# Fitting a helical minibinder to the loops of an SGNH esterase

The surface this binder covers, on an SGNH hydrolase-type esterase, is made largely of loops. They expose backbone groups and aromatic side chains, with charged residues close by. The binder has 79 residues and meets this patch with its second and third helices.

Target sequence: MKIVCLGDSLTYGFGVSRSNSWTNIVNKETRLEIVNKGINGDTTSGMLVRFNEDVVKNSPDIVFIMGGTNDFIAGAGNEVINSNIMAMVHQSYSKNIIPIIGIPLKPDIPNIREDWSCFTDFNIVSQKLESYSYWIKKFCMTFNTNFVDFYSEYNKNMELEGYKKLYFDGLHPTKEGHRIMADIFINSINKYIEEL

Starting binder: SREALKKAFSDQLMGVLERLAEATPDDDPDGLEEVLKMAGDVAIRIDSEELYDRVADLMNEVHQRALAAEAAAEAEDDN

Every structure here is predicted, and every binding outcome is computed from those models rather than measured. Each trial makes one mutation in the incumbent, the best design so far.

## The contacts around target R18, F14 and K164

Trial 1 makes the mutation E49→K in helix 3, and the predicted effect is negative. In the incumbent, E49 lies against target R18 and forms a salt bridge with it. The variant has no reliable modelled placement, but the likely problem is that lysine turns an attraction into a repulsion between positive charges.

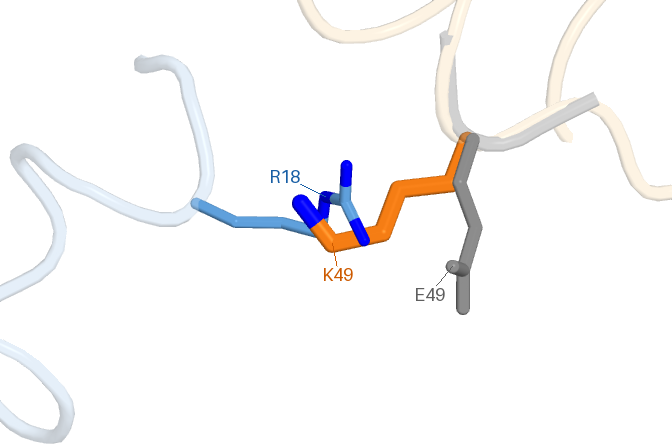
E49→K is overlaid on the incumbent's pose beside target R18, with the old side chain in gray, the new one in orange and the target in blue. Dashes in these pictures mark polar contacts in a single prediction; some don't hold up in repeat predictions, and the text doesn't count them.

With I44→M in helix 2, trial 2 scores below the incumbent. The isoleucine rests against the rings of target Y12 and F14. Methionine is also hydrophobic, but longer and more flexible. Its contacts are uncertain, though the result suggests that these rings suit a compact, branched partner.

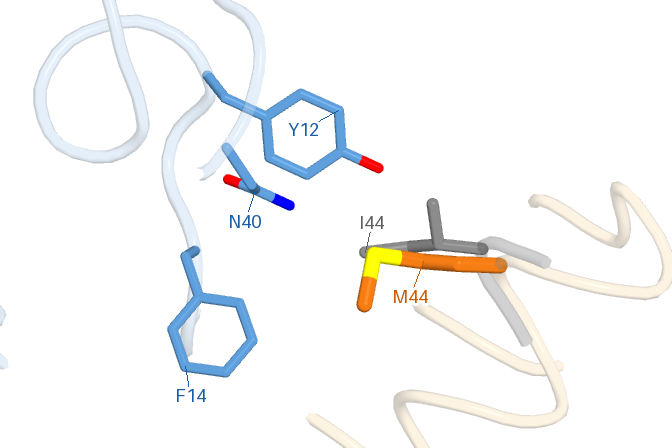
I44→M is shown with target Y12, F14 and N40.

In trial 3, L67→Q in helix 3, computed binding goes down. L67 touches target K164 and K165, and lysines have long hydrocarbon stems beneath their charged tips. A polar glutamine may cover those stems less well, although the model cannot place this variant with confidence.

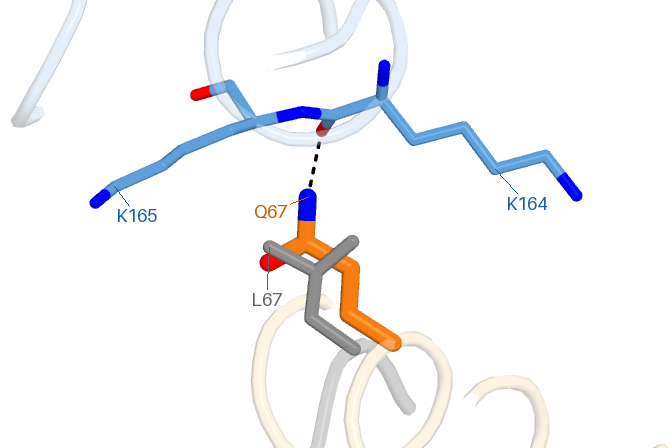
L67→Q is shown with target K164 and K165.

## Helix 3 along the target's loops

Trial 4 introduces A56→T, which is predicted to be deleterious. The alanine's methyl group sits against target V16 and S17. No dependable pose emerges for threonine, but its branch close to the backbone could crowd this meeting of helix and loop.

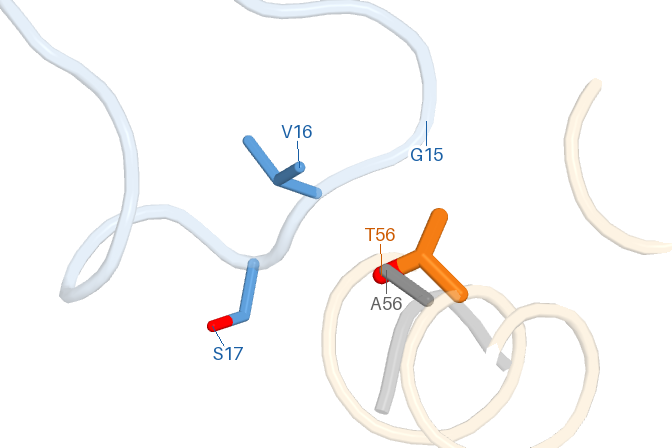
A56→T is shown with target G15, V16 and S17.

For Y52→E, in trial 5, predicted affinity decreases. Binder Y52 does two jobs: it nestles against target Y12, F14 and V16, and it hydrogen bonds to the backbone of G13, G15 and V16. The variant's geometry is unresolved, but glutamate probably fills neither role, since it has no ring and, when charged, cannot donate a hydrogen bond.

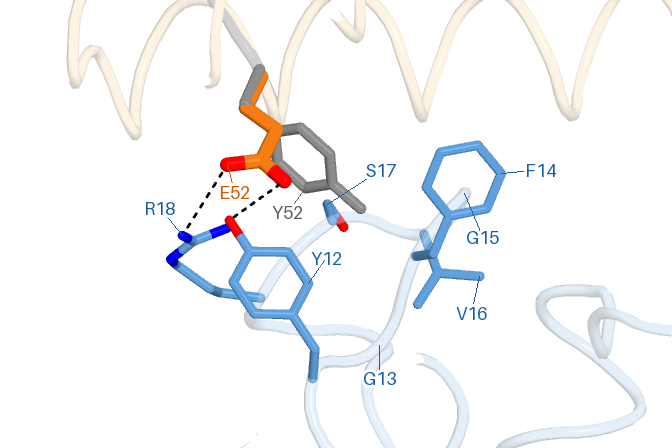
Y52→E is shown with the target stretch from Y12 to R18.

Trial 6 tests N60→L, and it scores below the incumbent. The asparagine hydrogen bonds to the backbone of target G15 and K175 while touching F168. Leucine is similar in size but its side chain cannot hydrogen bond. That is a plausible cause of the loss, with no trustworthy pose to confirm it.

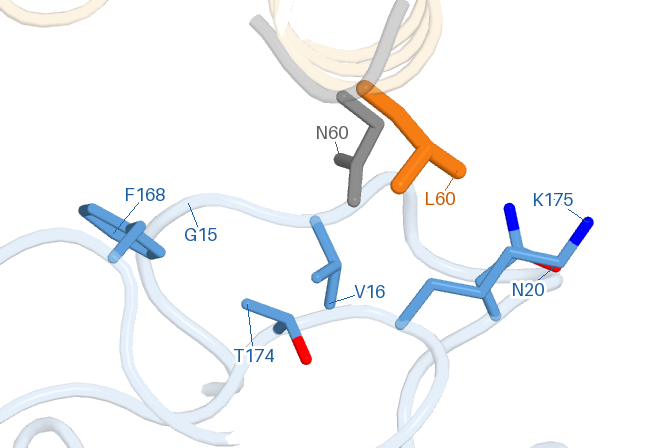
N60→L is shown among target residues including G15, F168 and K175.

The mutation in trial 7 is Y52→L, and computed binding goes down. Leucine keeps some hydrophobic bulk to offer target Y12, F14 and V16, but gives up the flat ring and the hydroxyl. Where it would sit is unclear, yet hydrophobicity alone seems insufficient here.

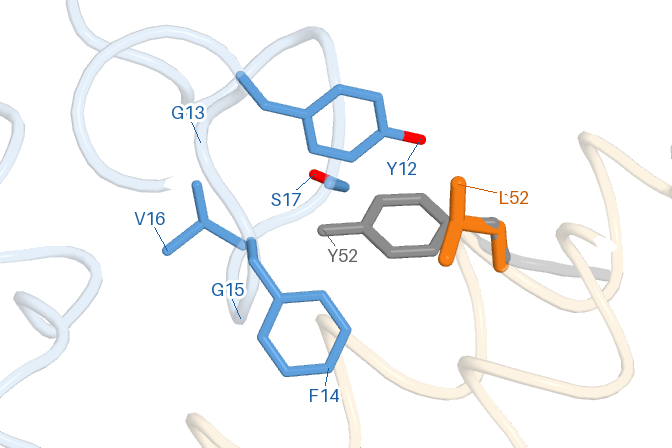
Y52→L is overlaid on the incumbent's pose, with target Y12 through S17.

Trial 8, H63→D, has a negative predicted effect. The histidine leans on target F168 and hydrogen bonds to the backbone of K164. Aspartate might seem a good match for the nearby lysines, but it is shorter and has no ring. The prediction leaves its placement open, so the loss of those contacts is an inference.

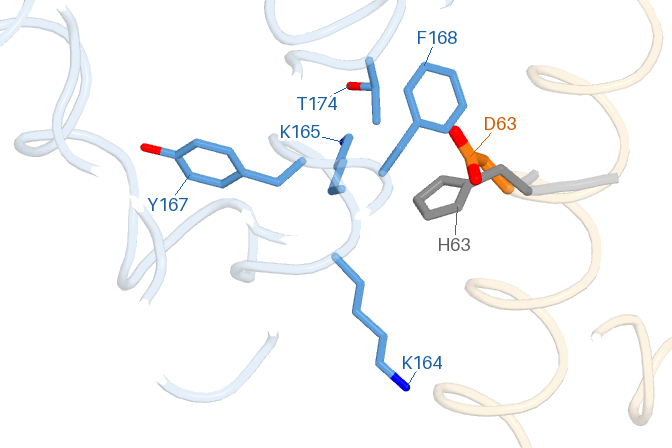
H63→D is overlaid on the incumbent's pose, near target K164, K165 and F168.

A56→L, in trial 9, is predicted to be deleterious. Leucine adds three carbons where alanine already reaches target V16 and S17. The modelled complex is too uncertain to show a clash, but the extra bulk could hold the helix away from the loop.

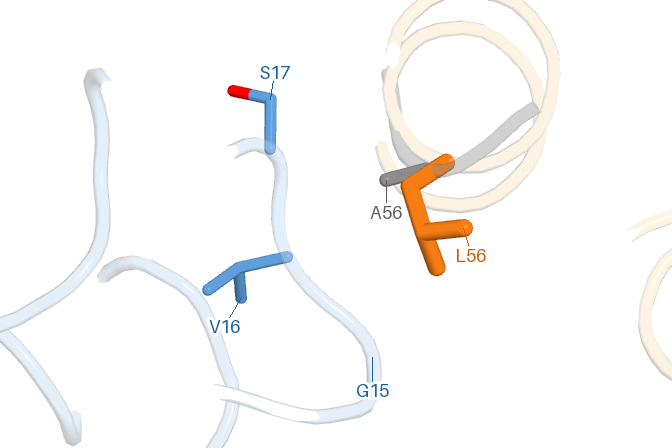
A56→L is shown with target G15, V16 and S17.

Trial 10 goes smaller with A56→G, and predicted affinity decreases. Glycine removes the methyl group that meets target V16 and S17, and it tends to destabilize helices. This variant also lacks a reliable pose. Taken with threonine and leucine, it suggests that the position needs a small side chain that supports the helix.

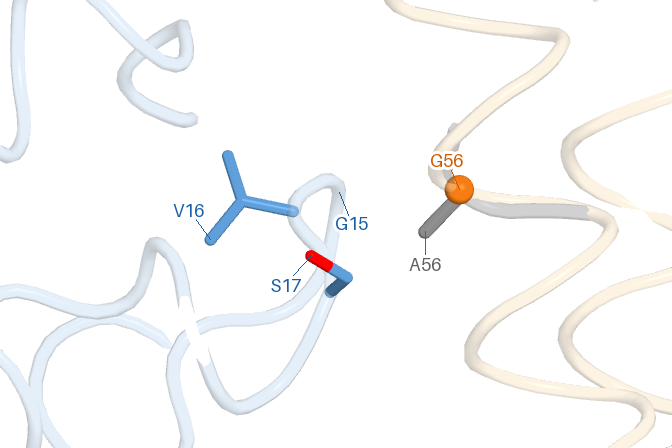
A56→G is overlaid on the incumbent's pose, with target G15, V16 and S17.

## Helix 2 beside target F14

In trial 11, K37→F, computed binding goes up sharply. The lysine touches target F14 and forms a salt bridge with D169, but also sits near the positive charge of R113. Phenylalanine keeps the F14 contact and adds target F168 and H172.

Joining these three rings, along with removing the repulsion from R113, appears to be worth much more than the lost salt bridge. One mutation does both things, so their shares cannot be separated. The F37 variant becomes the incumbent.

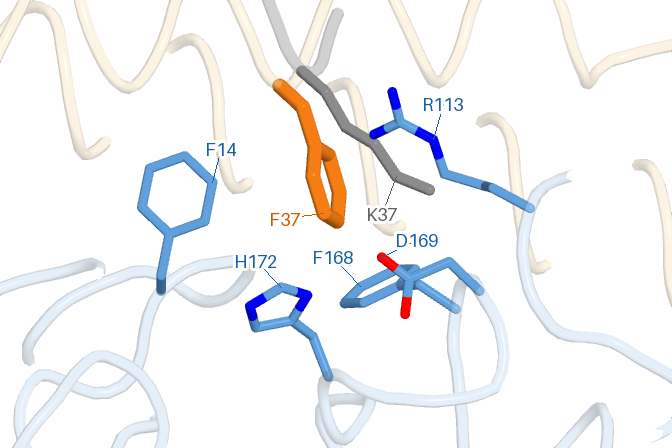
K37→F is shown with target F14, R113, F168, D169 and H172.

## The polar groups of helix 3

Trial 12 makes Y52→F and scores far below the new incumbent. There, Y52 touches target Y12, F14, V16, S17 and R18, and still hydrogen bonds to the backbone of G13, G15 and V16. Phenylalanine lacks only the hydroxyl, yet the binder can no longer be placed confidently. This points to the hydroxyl's backbone bonds as an anchor for the interface.

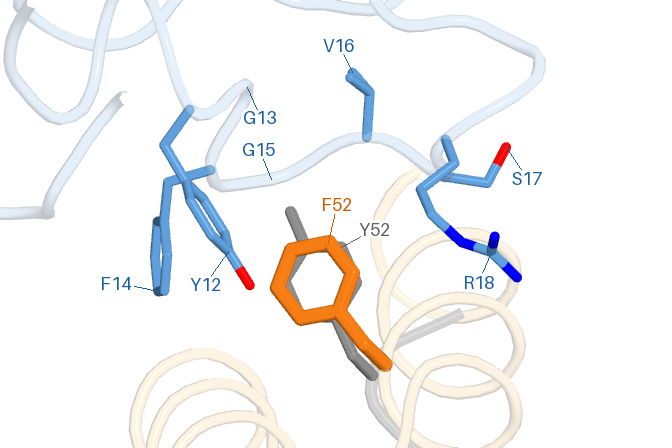
Y52→F is shown with target Y12 through R18.

N60→E, in trial 13, is predicted to be beneficial. In this incumbent, N60 only grazes target F168 and K175, without the hydrogen bonds it makes in the starting model. The longer glutamate settles against K175, whose positive charge may also favor it, although no salt bridge is modelled.

Other contacts shift too. Binder F37 gains target G15, and binder H63 gains packing against K164 and T174, while binder D53, M59 and L67 lose their packing against target S17, G15 and K165, respectively. The benefit may therefore not be purely local. E60 is carried forward alongside F37.

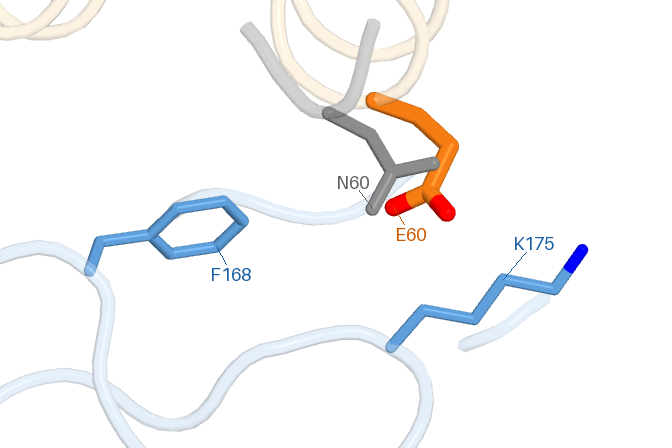
N60→E is shown with target F168 and K175.

Trial 14 applies E49→K to this incumbent, and predicted affinity decreases steeply. E49 still holds its salt bridge to target R18, and the lysine variant again has no dependable pose. The changes elsewhere apparently do not compensate for putting like charges together here.

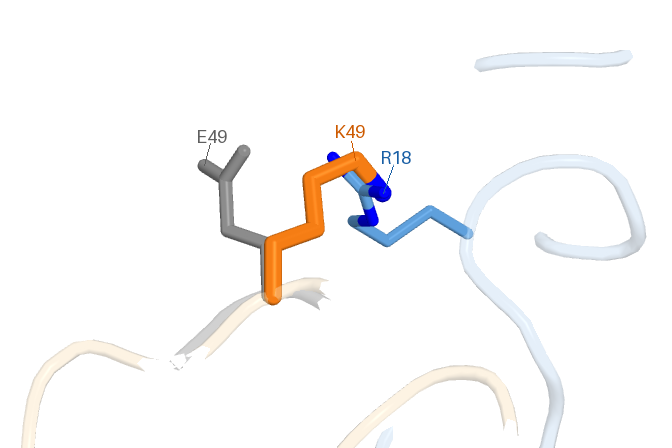
E49→K is overlaid on the incumbent's pose beside target R18.

## Helix 2 near target K164

Trial 15 reverses a charge with E33→K, and the predicted effect is positive. The glutamate forms a salt bridge with target K164, whereas the lysine hydrogen bonds to the backbone of target F168. Binder E60 also gains contact with F168 and a hydrogen bond to the K175 backbone, and binder D53 regains target S17. Meanwhile, binder E34, F37 and H63 lose packing against target R113, G15 and K164, respectively.

The new backbone bonds may outweigh a salt bridge between two flexible side chains, but the contacts alone do not settle this. K33 is kept.

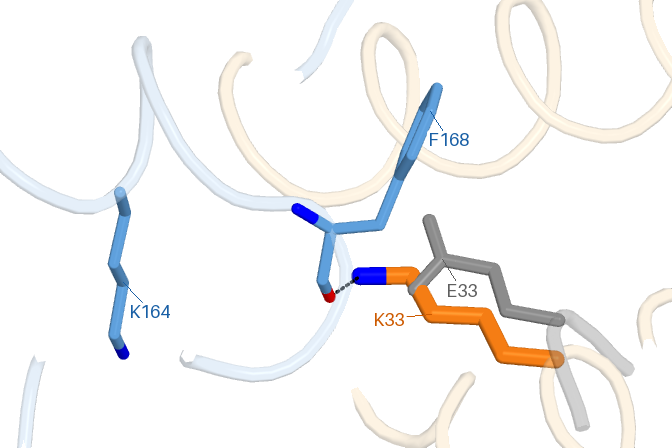
E33→K is shown with target K164 and F168.

## The interface as a whole

The best design of the series combines E33→K, K37→F and N60→E, and its predicted binding is far above that of the start.

Final binder: SREALKKAFSDQLMGVLERLAEATPDDDPDGLKEVLFMAGDVAIRIDSEELYDRVADLMEEVHQRALAAEAAAEAEDDN

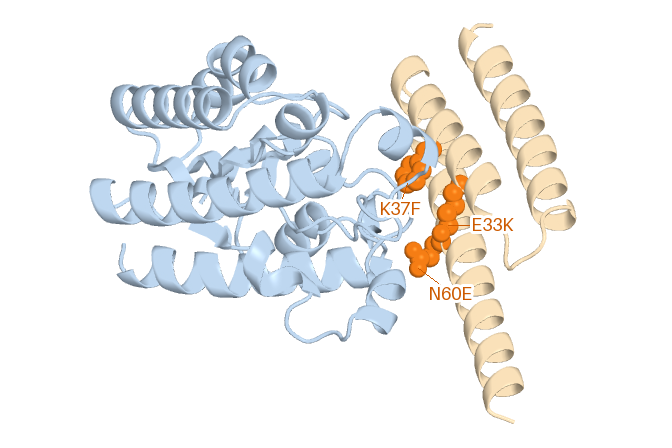
The final complex is shown with the target in pale blue, the binder in pale orange and the side chains that differ from the start as orange spheres.

The predictions favor a binder with two aromatic anchors: a phenylalanine at 37 among target F14, F168 and H172, and a tyrosine at 52 whose hydroxyl meets the loop backbone at G13, G15 and V16. Around them, they prefer a branched isoleucine at 44, a small alanine at 56, histidine at 63 against target F168, and leucine at 67 along target K164 and K165.

The preferred charge depends on the local partner. The models favor glutamate at 49 for target R18, glutamate at 60 beside K175, and lysine at 33 within reach of the F168 backbone. They disfavor a positive charge at 49, loss of the hydroxyl at 52, and either growing or shrinking residue 56, as well as methionine at 44, leucine at 60, aspartate at 63 and glutamine at 67.